# Shaping a minibinder against a putative pre-16S rRNA nuclease

How does a small protein hold a surface that mixes oily side chains with charged ones? That is the problem posed by this site on a putative bacterial pre-16S rRNA nuclease, where leucine, isoleucine and valine lie among arginines and carboxylates. Covering the first kind releases ordered water, while covering the second costs energy unless a polar partner is supplied.

Target sequence: MRLMGLDVGDKRIGVALSDEGAIIATPKETLERRGNRKDIAHLLELARIEDVAEILVGMPLSLDGSEGPQAKKIGRFIEALREATELTVTTWDERFTTVGAERALLEADMSRAKRKQTIDKVAAALILQGYLDSRST

The starting binder, a helical protein of 94 residues: MSLDEMIDELFELDEEIGSIPSGNTPEGLRKILARLEYLREVKEEAMELLKEALESGEIEDEEEREDIEFKLKVVEMMYEIDRFQYEYVKRKLQ

Every structure and binding effect here is computed, and none is measured. Each step makes substitutions in the current lead, the best design so far, and is judged against it.

## Step 1: p.Phe70Tyr/p.Ile81Val/p.Tyr88Ser

Problem: What does p.Phe70Tyr/p.Ile81Val/p.Tyr88Ser do to affinity for the target?

Solution: It leaves predicted affinity about unchanged, so the starting design stays. On helix 3, Tyr70 trades phenylalanine's packing against target Arg115, Thr118 and Ile119 for a hydrogen bond to Thr118. Val81 still meets target Leu126, and Ser88 gives up target Ile23 and Ser136 to hydrogen-bond with Asp133. Helix 1 loses contacts, so gains and losses may cancel.

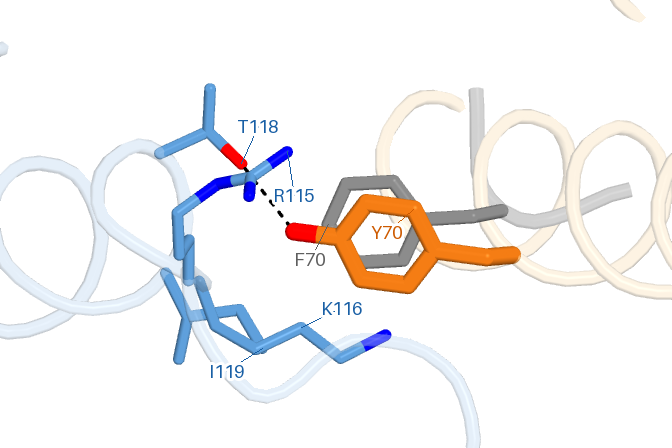
The p.Phe70Tyr site, with the old side chain gray, the new one orange, and target residues including Arg115, Thr118 and Ile119 blue. These views use one predicted model apiece and draw its polar contacts as dashes; the text goes by what most predictions agree on, which may be fewer bonds.

## Step 2: p.Val74Leu

Problem: Would you keep the p.Val74Leu variant or drop it?

Solution: Keep it; predicted binding improves, and it becomes the current lead. Leucine rests against target Thr118 as valine did, while binder Phe84, further along helix 3, gains target Gln129 and Asp133. Although some other contacts lapse, the longer side chain may seat the helix better.

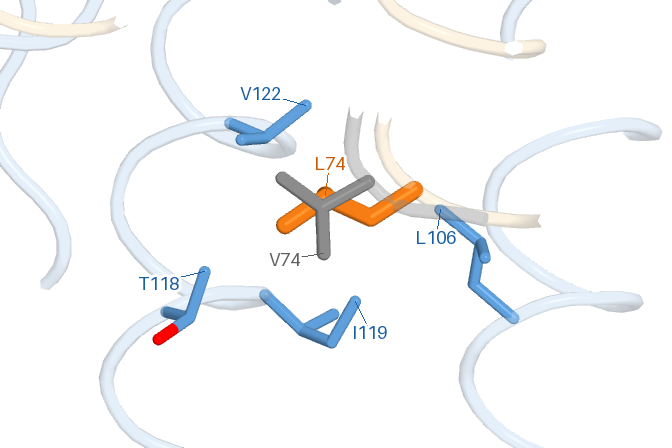
The p.Val74Leu site beside target Leu106, Thr118, Ile119 and Val122.

## Step 3: p.Phe11Leu/p.Glu80Gln

Problem: Can you tell me whether p.Phe11Leu/p.Glu80Gln improves or worsens binding?

Solution: It worsens predicted binding. Phe11 on helix 1 lies against target Pro27, Thr118, Lys121 and Val122, which the smaller leucine hardly reaches. Position 80 goes from no stable contact to grazing target Glu102. Lost ring packing is a plausible cause, though neither substitution is tested alone.

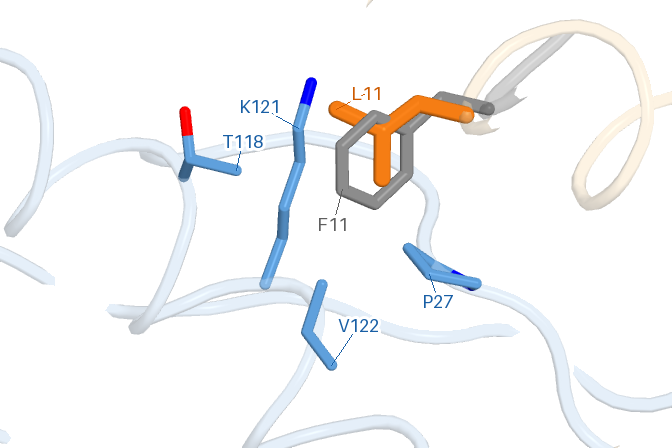
The p.Phe11Leu site with target Pro27, Thr118, Lys121 and Val122.

## Step 4: p.Asp14Ser

Problem: What happens to affinity with p.Asp14Ser?

Solution: Predicted affinity falls sharply. Asp14 on helix 1 sits against target Thr26, and with serine the binder can no longer be placed reliably. That modest contact does not explain so large an effect.

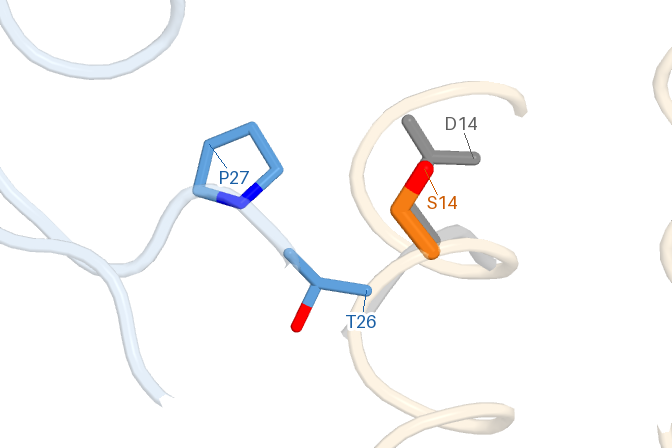
The p.Asp14Ser site near target Thr26 and Pro27.

## Step 5: p.Gly18Ala

Problem: Is p.Gly18Ala a variant to keep or to drop?

Solution: Either way; predicted binding hardly shifts, and the current lead stands. This helix 1 position hydrogen-bonds to target Arg2 through its backbone, which alanine does just as glycine does.

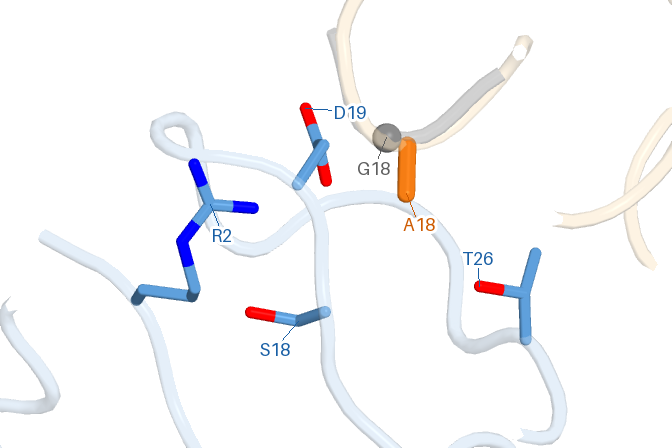
The p.Gly18Ala site with target Arg2, Ser18, Asp19 and Thr26.

## Step 6: p.Glu15Thr

Problem: Does p.Glu15Thr improve or worsen binding to the target?

Solution: It worsens binding in the prediction. Glu15 on helix 1 forms a salt bridge with target Lys28. Threonine, short and uncharged, only brushes target Thr26 and Pro27, so the missing charge pair is the likely cost.

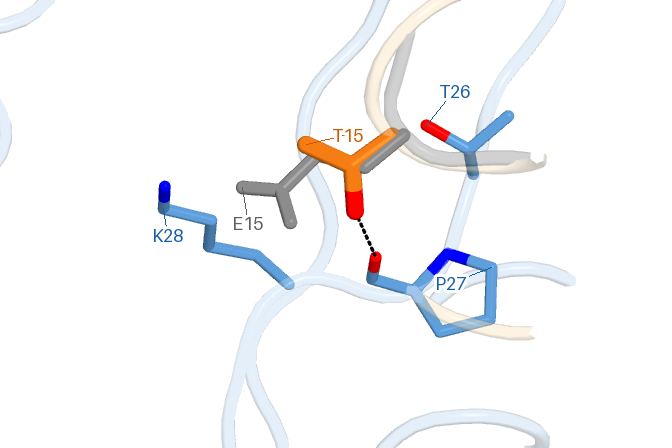
The p.Glu15Thr site by target Thr26, Pro27 and Lys28.

## Step 7: p.Leu29Arg/p.Glu63Ile

Problem: Tell me, what does p.Leu29Arg/p.Glu63Ile do to affinity?

Solution: It greatly lowers predicted affinity, and no dependable complex emerges. In the current lead, Leu29 on helix 2 covers target Ile23, while Glu63 on helix 3 skims target Arg115. A charge beside an oily residue and an oily residue beside a charge could each be responsible.

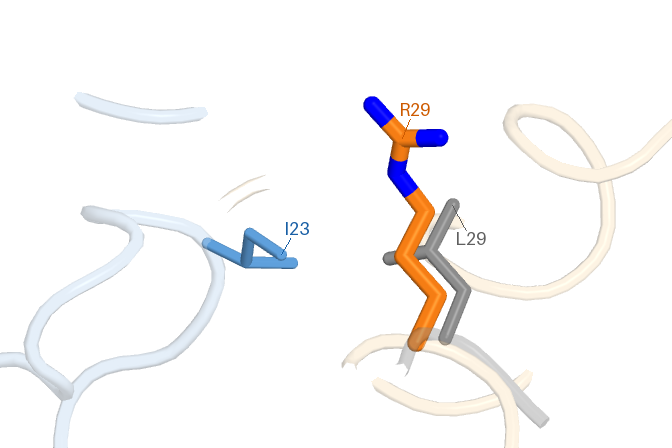
The p.Leu29Arg site next to target Ile23.

## Step 8: p.Ile17Phe

Problem: Would you keep p.Ile17Phe or drop it?

Solution: Drop it; predicted binding suffers. Both side chains meet target Ile24 from helix 1, and the variant even adds contacts, from binder Ile32 to target Ile23 and binder Phe70 to target Met110. The contacts leave the decline unexplained, though a rigid ring may fit less well.

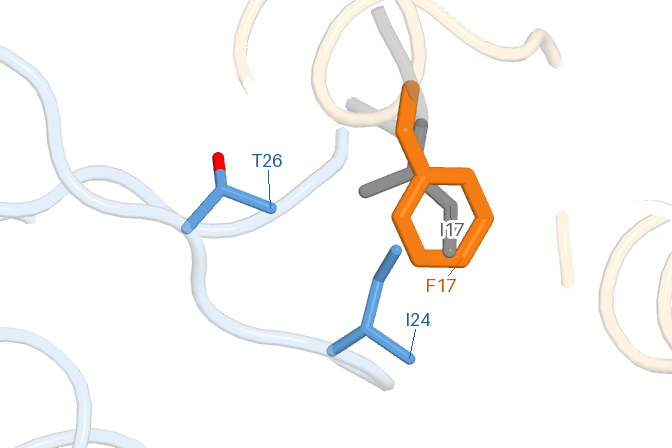
The p.Ile17Phe site with target Ile24 and Thr26.

## Step 9: p.Ile81Glu/p.Val89Glu

Problem: Can you tell whether p.Ile81Glu/p.Val89Glu helps or harms binding?

Solution: It badly harms predicted binding, leaving the binder's position uncertain. On helix 3, Ile81 leans on target Leu126, and Val89 lies at the fringe of target Ile23 and Ile24. Stripping water from a carboxylate beside hydrocarbon is costly, which may apply at either position. Valine at 81, tolerated in step 1, poses no such difficulty.

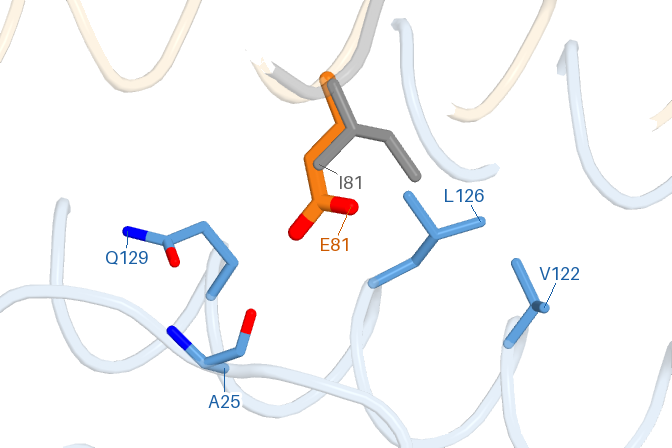
The p.Ile81Glu variant laid onto the earlier design's pose, with target Ala25, Val122, Leu126 and Gln129.

## Step 10: p.Ile17Lys/p.Phe70Gln/p.Tyr88Gln

Problem: How does affinity respond to p.Ile17Lys/p.Phe70Gln/p.Tyr88Gln?

Solution: Predicted affinity goes down. Lys17 retains target Ile24 and adds Thr26. Gln70 leaves target Ile119, hydrogen-bonding to Arg115 and the Asp109 backbone. Gln88 keeps target Asp133 but loses Ile23 and Ser136. Salt bridges form elsewhere, while the one to target Lys28 breaks. The polar gains apparently fail to repay lost packing, but no single substitution can be blamed.

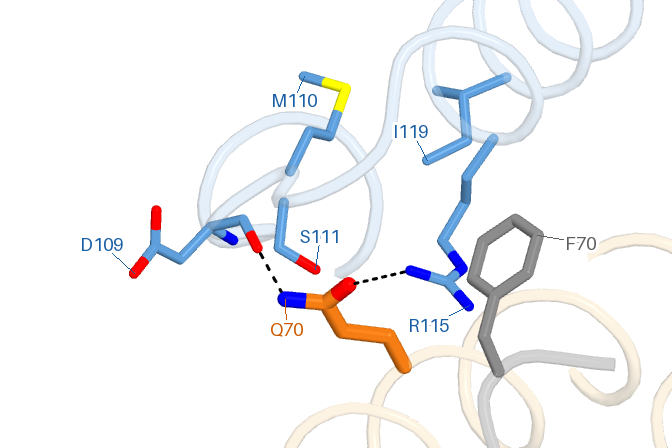
The p.Phe70Gln site among target Asp109, Met110, Arg115 and Ile119.

## Step 11: p.Phe11Tyr/p.Glu66Tyr

Problem: Should p.Phe11Tyr/p.Glu66Tyr be kept or dropped?

Solution: Drop it; predicted binding suffers severely, with no trustworthy arrangement of the complex. Tyr11 adds a hydroxyl to the ring nestled among target Pro27, Thr118, Lys121 and Val122. Tyr66 replaces a helix 3 carboxylate lightly touching target Arg115. Crowding or lost charge could contribute, and the two cannot be separated.

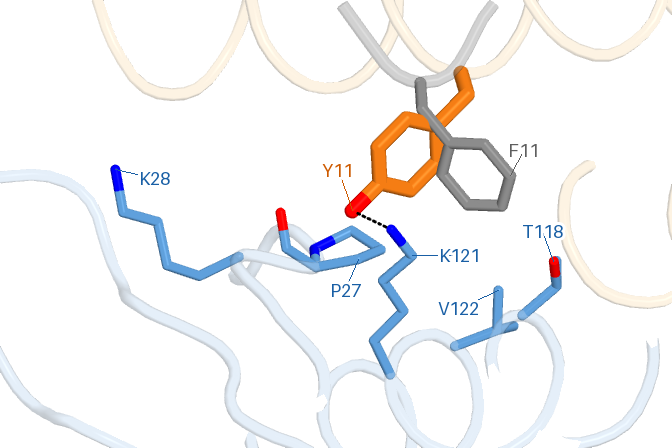
The p.Phe11Tyr site with target Pro27, Thr118, Lys121 and Val122.

## Step 12: p.Pro21Ala/p.Lys73Val/p.Glu87Ser

Problem: Can you tell me whether p.Pro21Ala/p.Lys73Val/p.Glu87Ser improves or worsens binding to the target?

Solution: It greatly improves predicted binding, and this variant becomes the current lead. Positions 21 and 87 previously had no lasting contact. Now Ala21 on helix 1 meets target Asp19 and Ile24, and Ser87 on helix 3 hydrogen-bonds to target Asp133, which a glutamate would tend to repel. Val73 gives up lysine's salt bridge to target Asp109, keeps Leu106 and adds Arg103.

The binder also shifts. Its Glu66 engages target Ser111 and Arg115, its Phe70 regains target Thr118, and its Phe11 leaves target Pro27, Thr118 and Lys121. The gain may come from this reseating, and the credit belongs to the substitutions together.

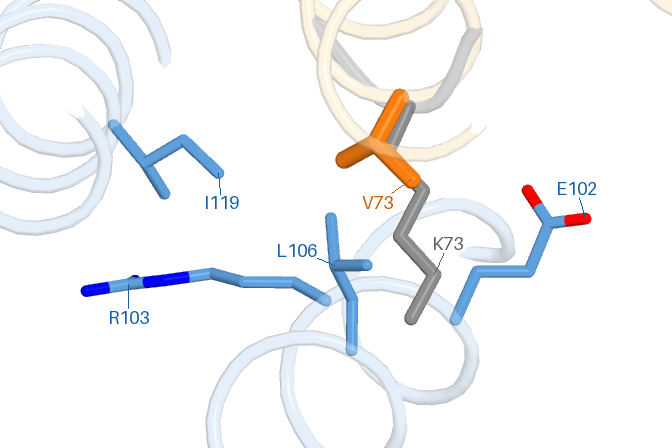
The p.Lys73Val site, with the old binder laid onto the new pose beside target Glu102, Arg103, Leu106 and Ile119.

## Step 13: p.Phe84Asn

Problem: What does p.Phe84Asn do to affinity for the target?

Solution: It lowers predicted affinity. Phe84 on helix 3 spreads across target Leu126, Gln129, Gly130 and Asp133, all of which asparagine scarcely touches. Glycine leaves an opening on a helix surface, and a broad ring probably covers it better.

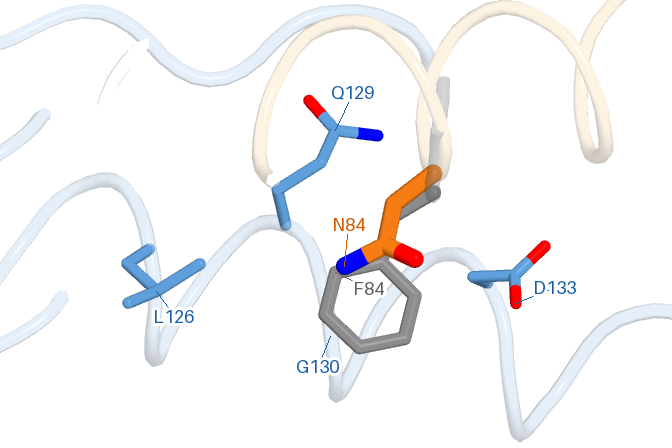
The p.Phe84Asn site facing target Leu126, Gln129, Gly130 and Asp133.

## Step 14: p.Glu76Lys

Problem: Would you keep the p.Glu76Lys variant or drop it?

Solution: Either way; predicted binding is about the same, and the current lead stays. Glu76 on helix 3 sits near the like charge of target Glu102. Lysine turns that into a salt bridge and also meets target Val99. Water may screen this pair enough that its charges matter little.

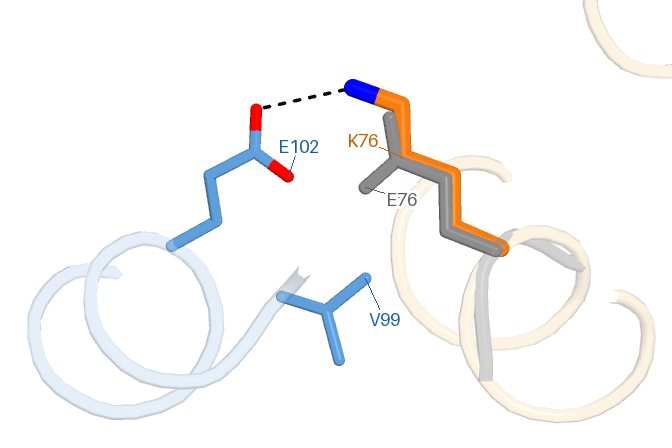
The p.Glu76Lys site near target Val99 and Glu102.

## Step 15: p.Tyr88Val

Problem: Can you tell me whether p.Tyr88Val improves or worsens binding?

Solution: It improves predicted binding and is carried forward. Tyrosine's hydrogen bonds with target Ala22 and Asp133 disappear, but valine keeps the packing against Ile23 and Asp133, and binder Arg91 reaches target Ser136. A compact nonpolar group may let this end of helix 3 settle while still covering target Ile23, which serine and glutamine did not cover.

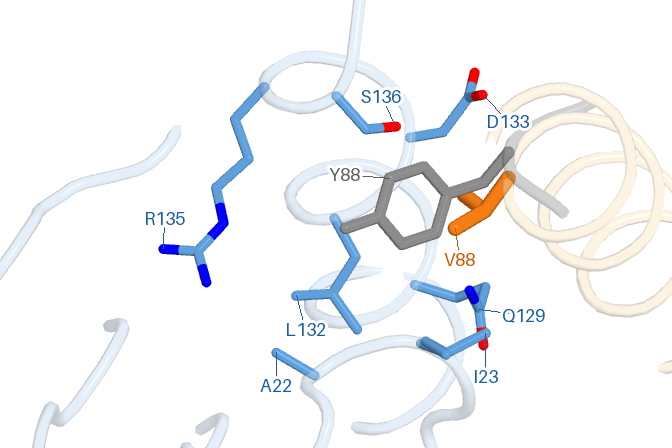
The p.Tyr88Val site with target Ala22, Ile23, Asp133 and Ser136.

## Step 16: p.Glu66Gln

Problem: What is the effect of p.Glu66Gln on affinity?

Solution: Predicted affinity is essentially unchanged, so Glu66 stays. Glutamine preserves the hydrogen bond to target Ser111 and loses the salt bridge to target Arg115. In this pose, the charge appears dispensable.

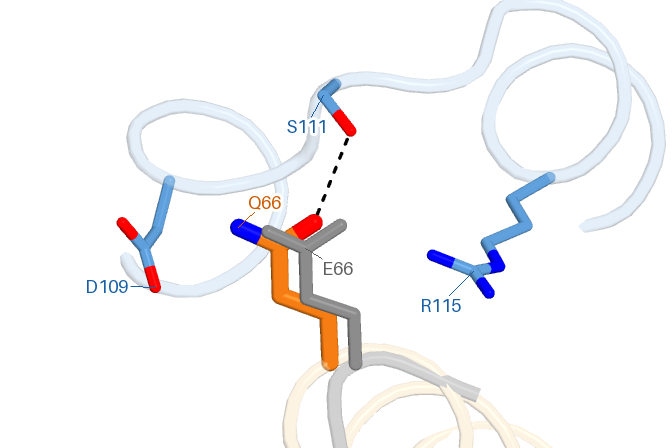
The p.Glu66Gln site beside target Asp109, Ser111 and Arg115.

## Step 17: p.Leu74Phe/p.Val88Ala

Problem: Would you keep or drop p.Leu74Phe/p.Val88Ala?

Solution: Drop it; predicted binding is much weaker, and no convincing binding mode is found. In the current lead, Leu74 fits against target Thr118 and Val122, and Val88 against target Ile23 and Asp133. Phenylalanine may overfill its space, or alanine may cover too little, although the step 1 combination tolerated a small serine at 88.

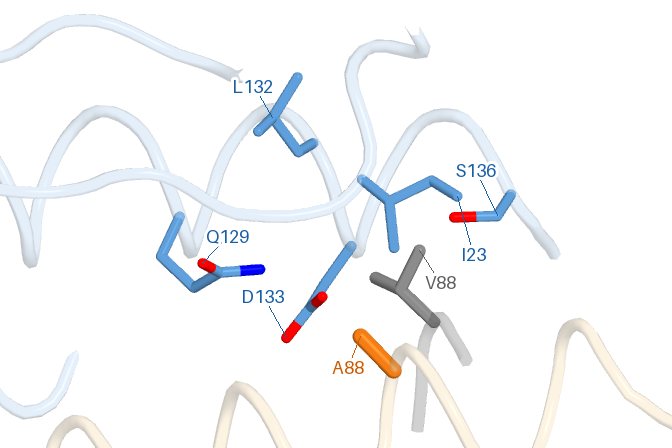
The p.Val88Ala site with target Ile23, Gln129, Leu132 and Asp133.

## Step 18: p.Ser22Glu/p.Val75Thr

Problem: Does p.Ser22Glu/p.Val75Thr improve or worsen binding to the target?

Solution: It improves predicted binding and becomes the current lead. Ser22 on helix 1 had no settled contact, whereas Glu22 forms a salt bridge with target Arg2 and touches Asp19, despite the like charge of target Glu20 nearby. Position 75 on helix 3 has no consistent target contact before or after. The salt bridge is a plausible explanation, but it is not isolated.

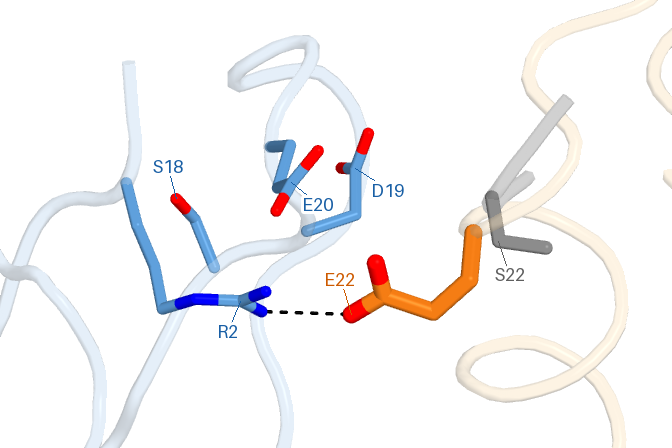
The p.Ser22Glu site with target Arg2, Ser18, Asp19 and Glu20.

## What this target wants from a binder

The best design overall carries p.Pro21Ala/p.Ser22Glu/p.Lys73Val/p.Val74Leu/p.Val75Thr/p.Glu87Ser/p.Tyr88Val. Its modelled interface is confident, and its predicted binding is far better than the starting design's.

Final sequence: MSLDEMIDELFELDEEIGSIAEGNTPEGLRKILARLEYLREVKEEAMELLKEALESGEIEDEEEREDIEFKLVLTEMMYEIDRFQYSVVKRKLQ

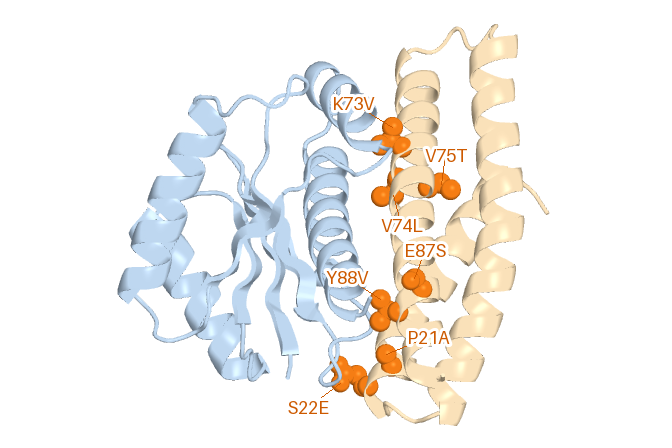
The whole final complex, with the target pale blue, the binder pale orange, and side chains that differ from the start as orange spheres.

The predictions favor a largely nonpolar face on binder helix 3. Phe70, Val73, Leu74, Met77 and Ile81 cover the target surface around Leu106, Thr118, Ile119, Val122 and Leu126. Shape counts too, with leucine preferred to valine at binder position 74, a broad ring at 84 over target Gly130, and compact valine at 88. Binder Ile17, Ala21, Leu29 and Ile32 supply aliphatic cover for target Ile23 and Ile24.

Around this face, the favored design offers matching polar groups. Binder Glu22 pairs with target Arg2, binder Glu63, Glu66 and Asp67 with target Arg115, and binder Gln85 and Ser87 with target Gln129 and Asp133. Not every salt bridge pays, since adding one at binder position 76 or removing one at 66 changes little.

The predictions disfavor variants that put charges against the oily patches, shrink binder Phe84, or place phenylalanine at binder position 17 or, together with Ala88, at 74. Substitutions involving binder Phe11, Asp14 and Glu15 also fare poorly before the pose shifts, though these residues are not among the final contacts. Above all, the predictions favor side chains that fit the nonpolar surface closely, without trading that cover for extra polar contacts.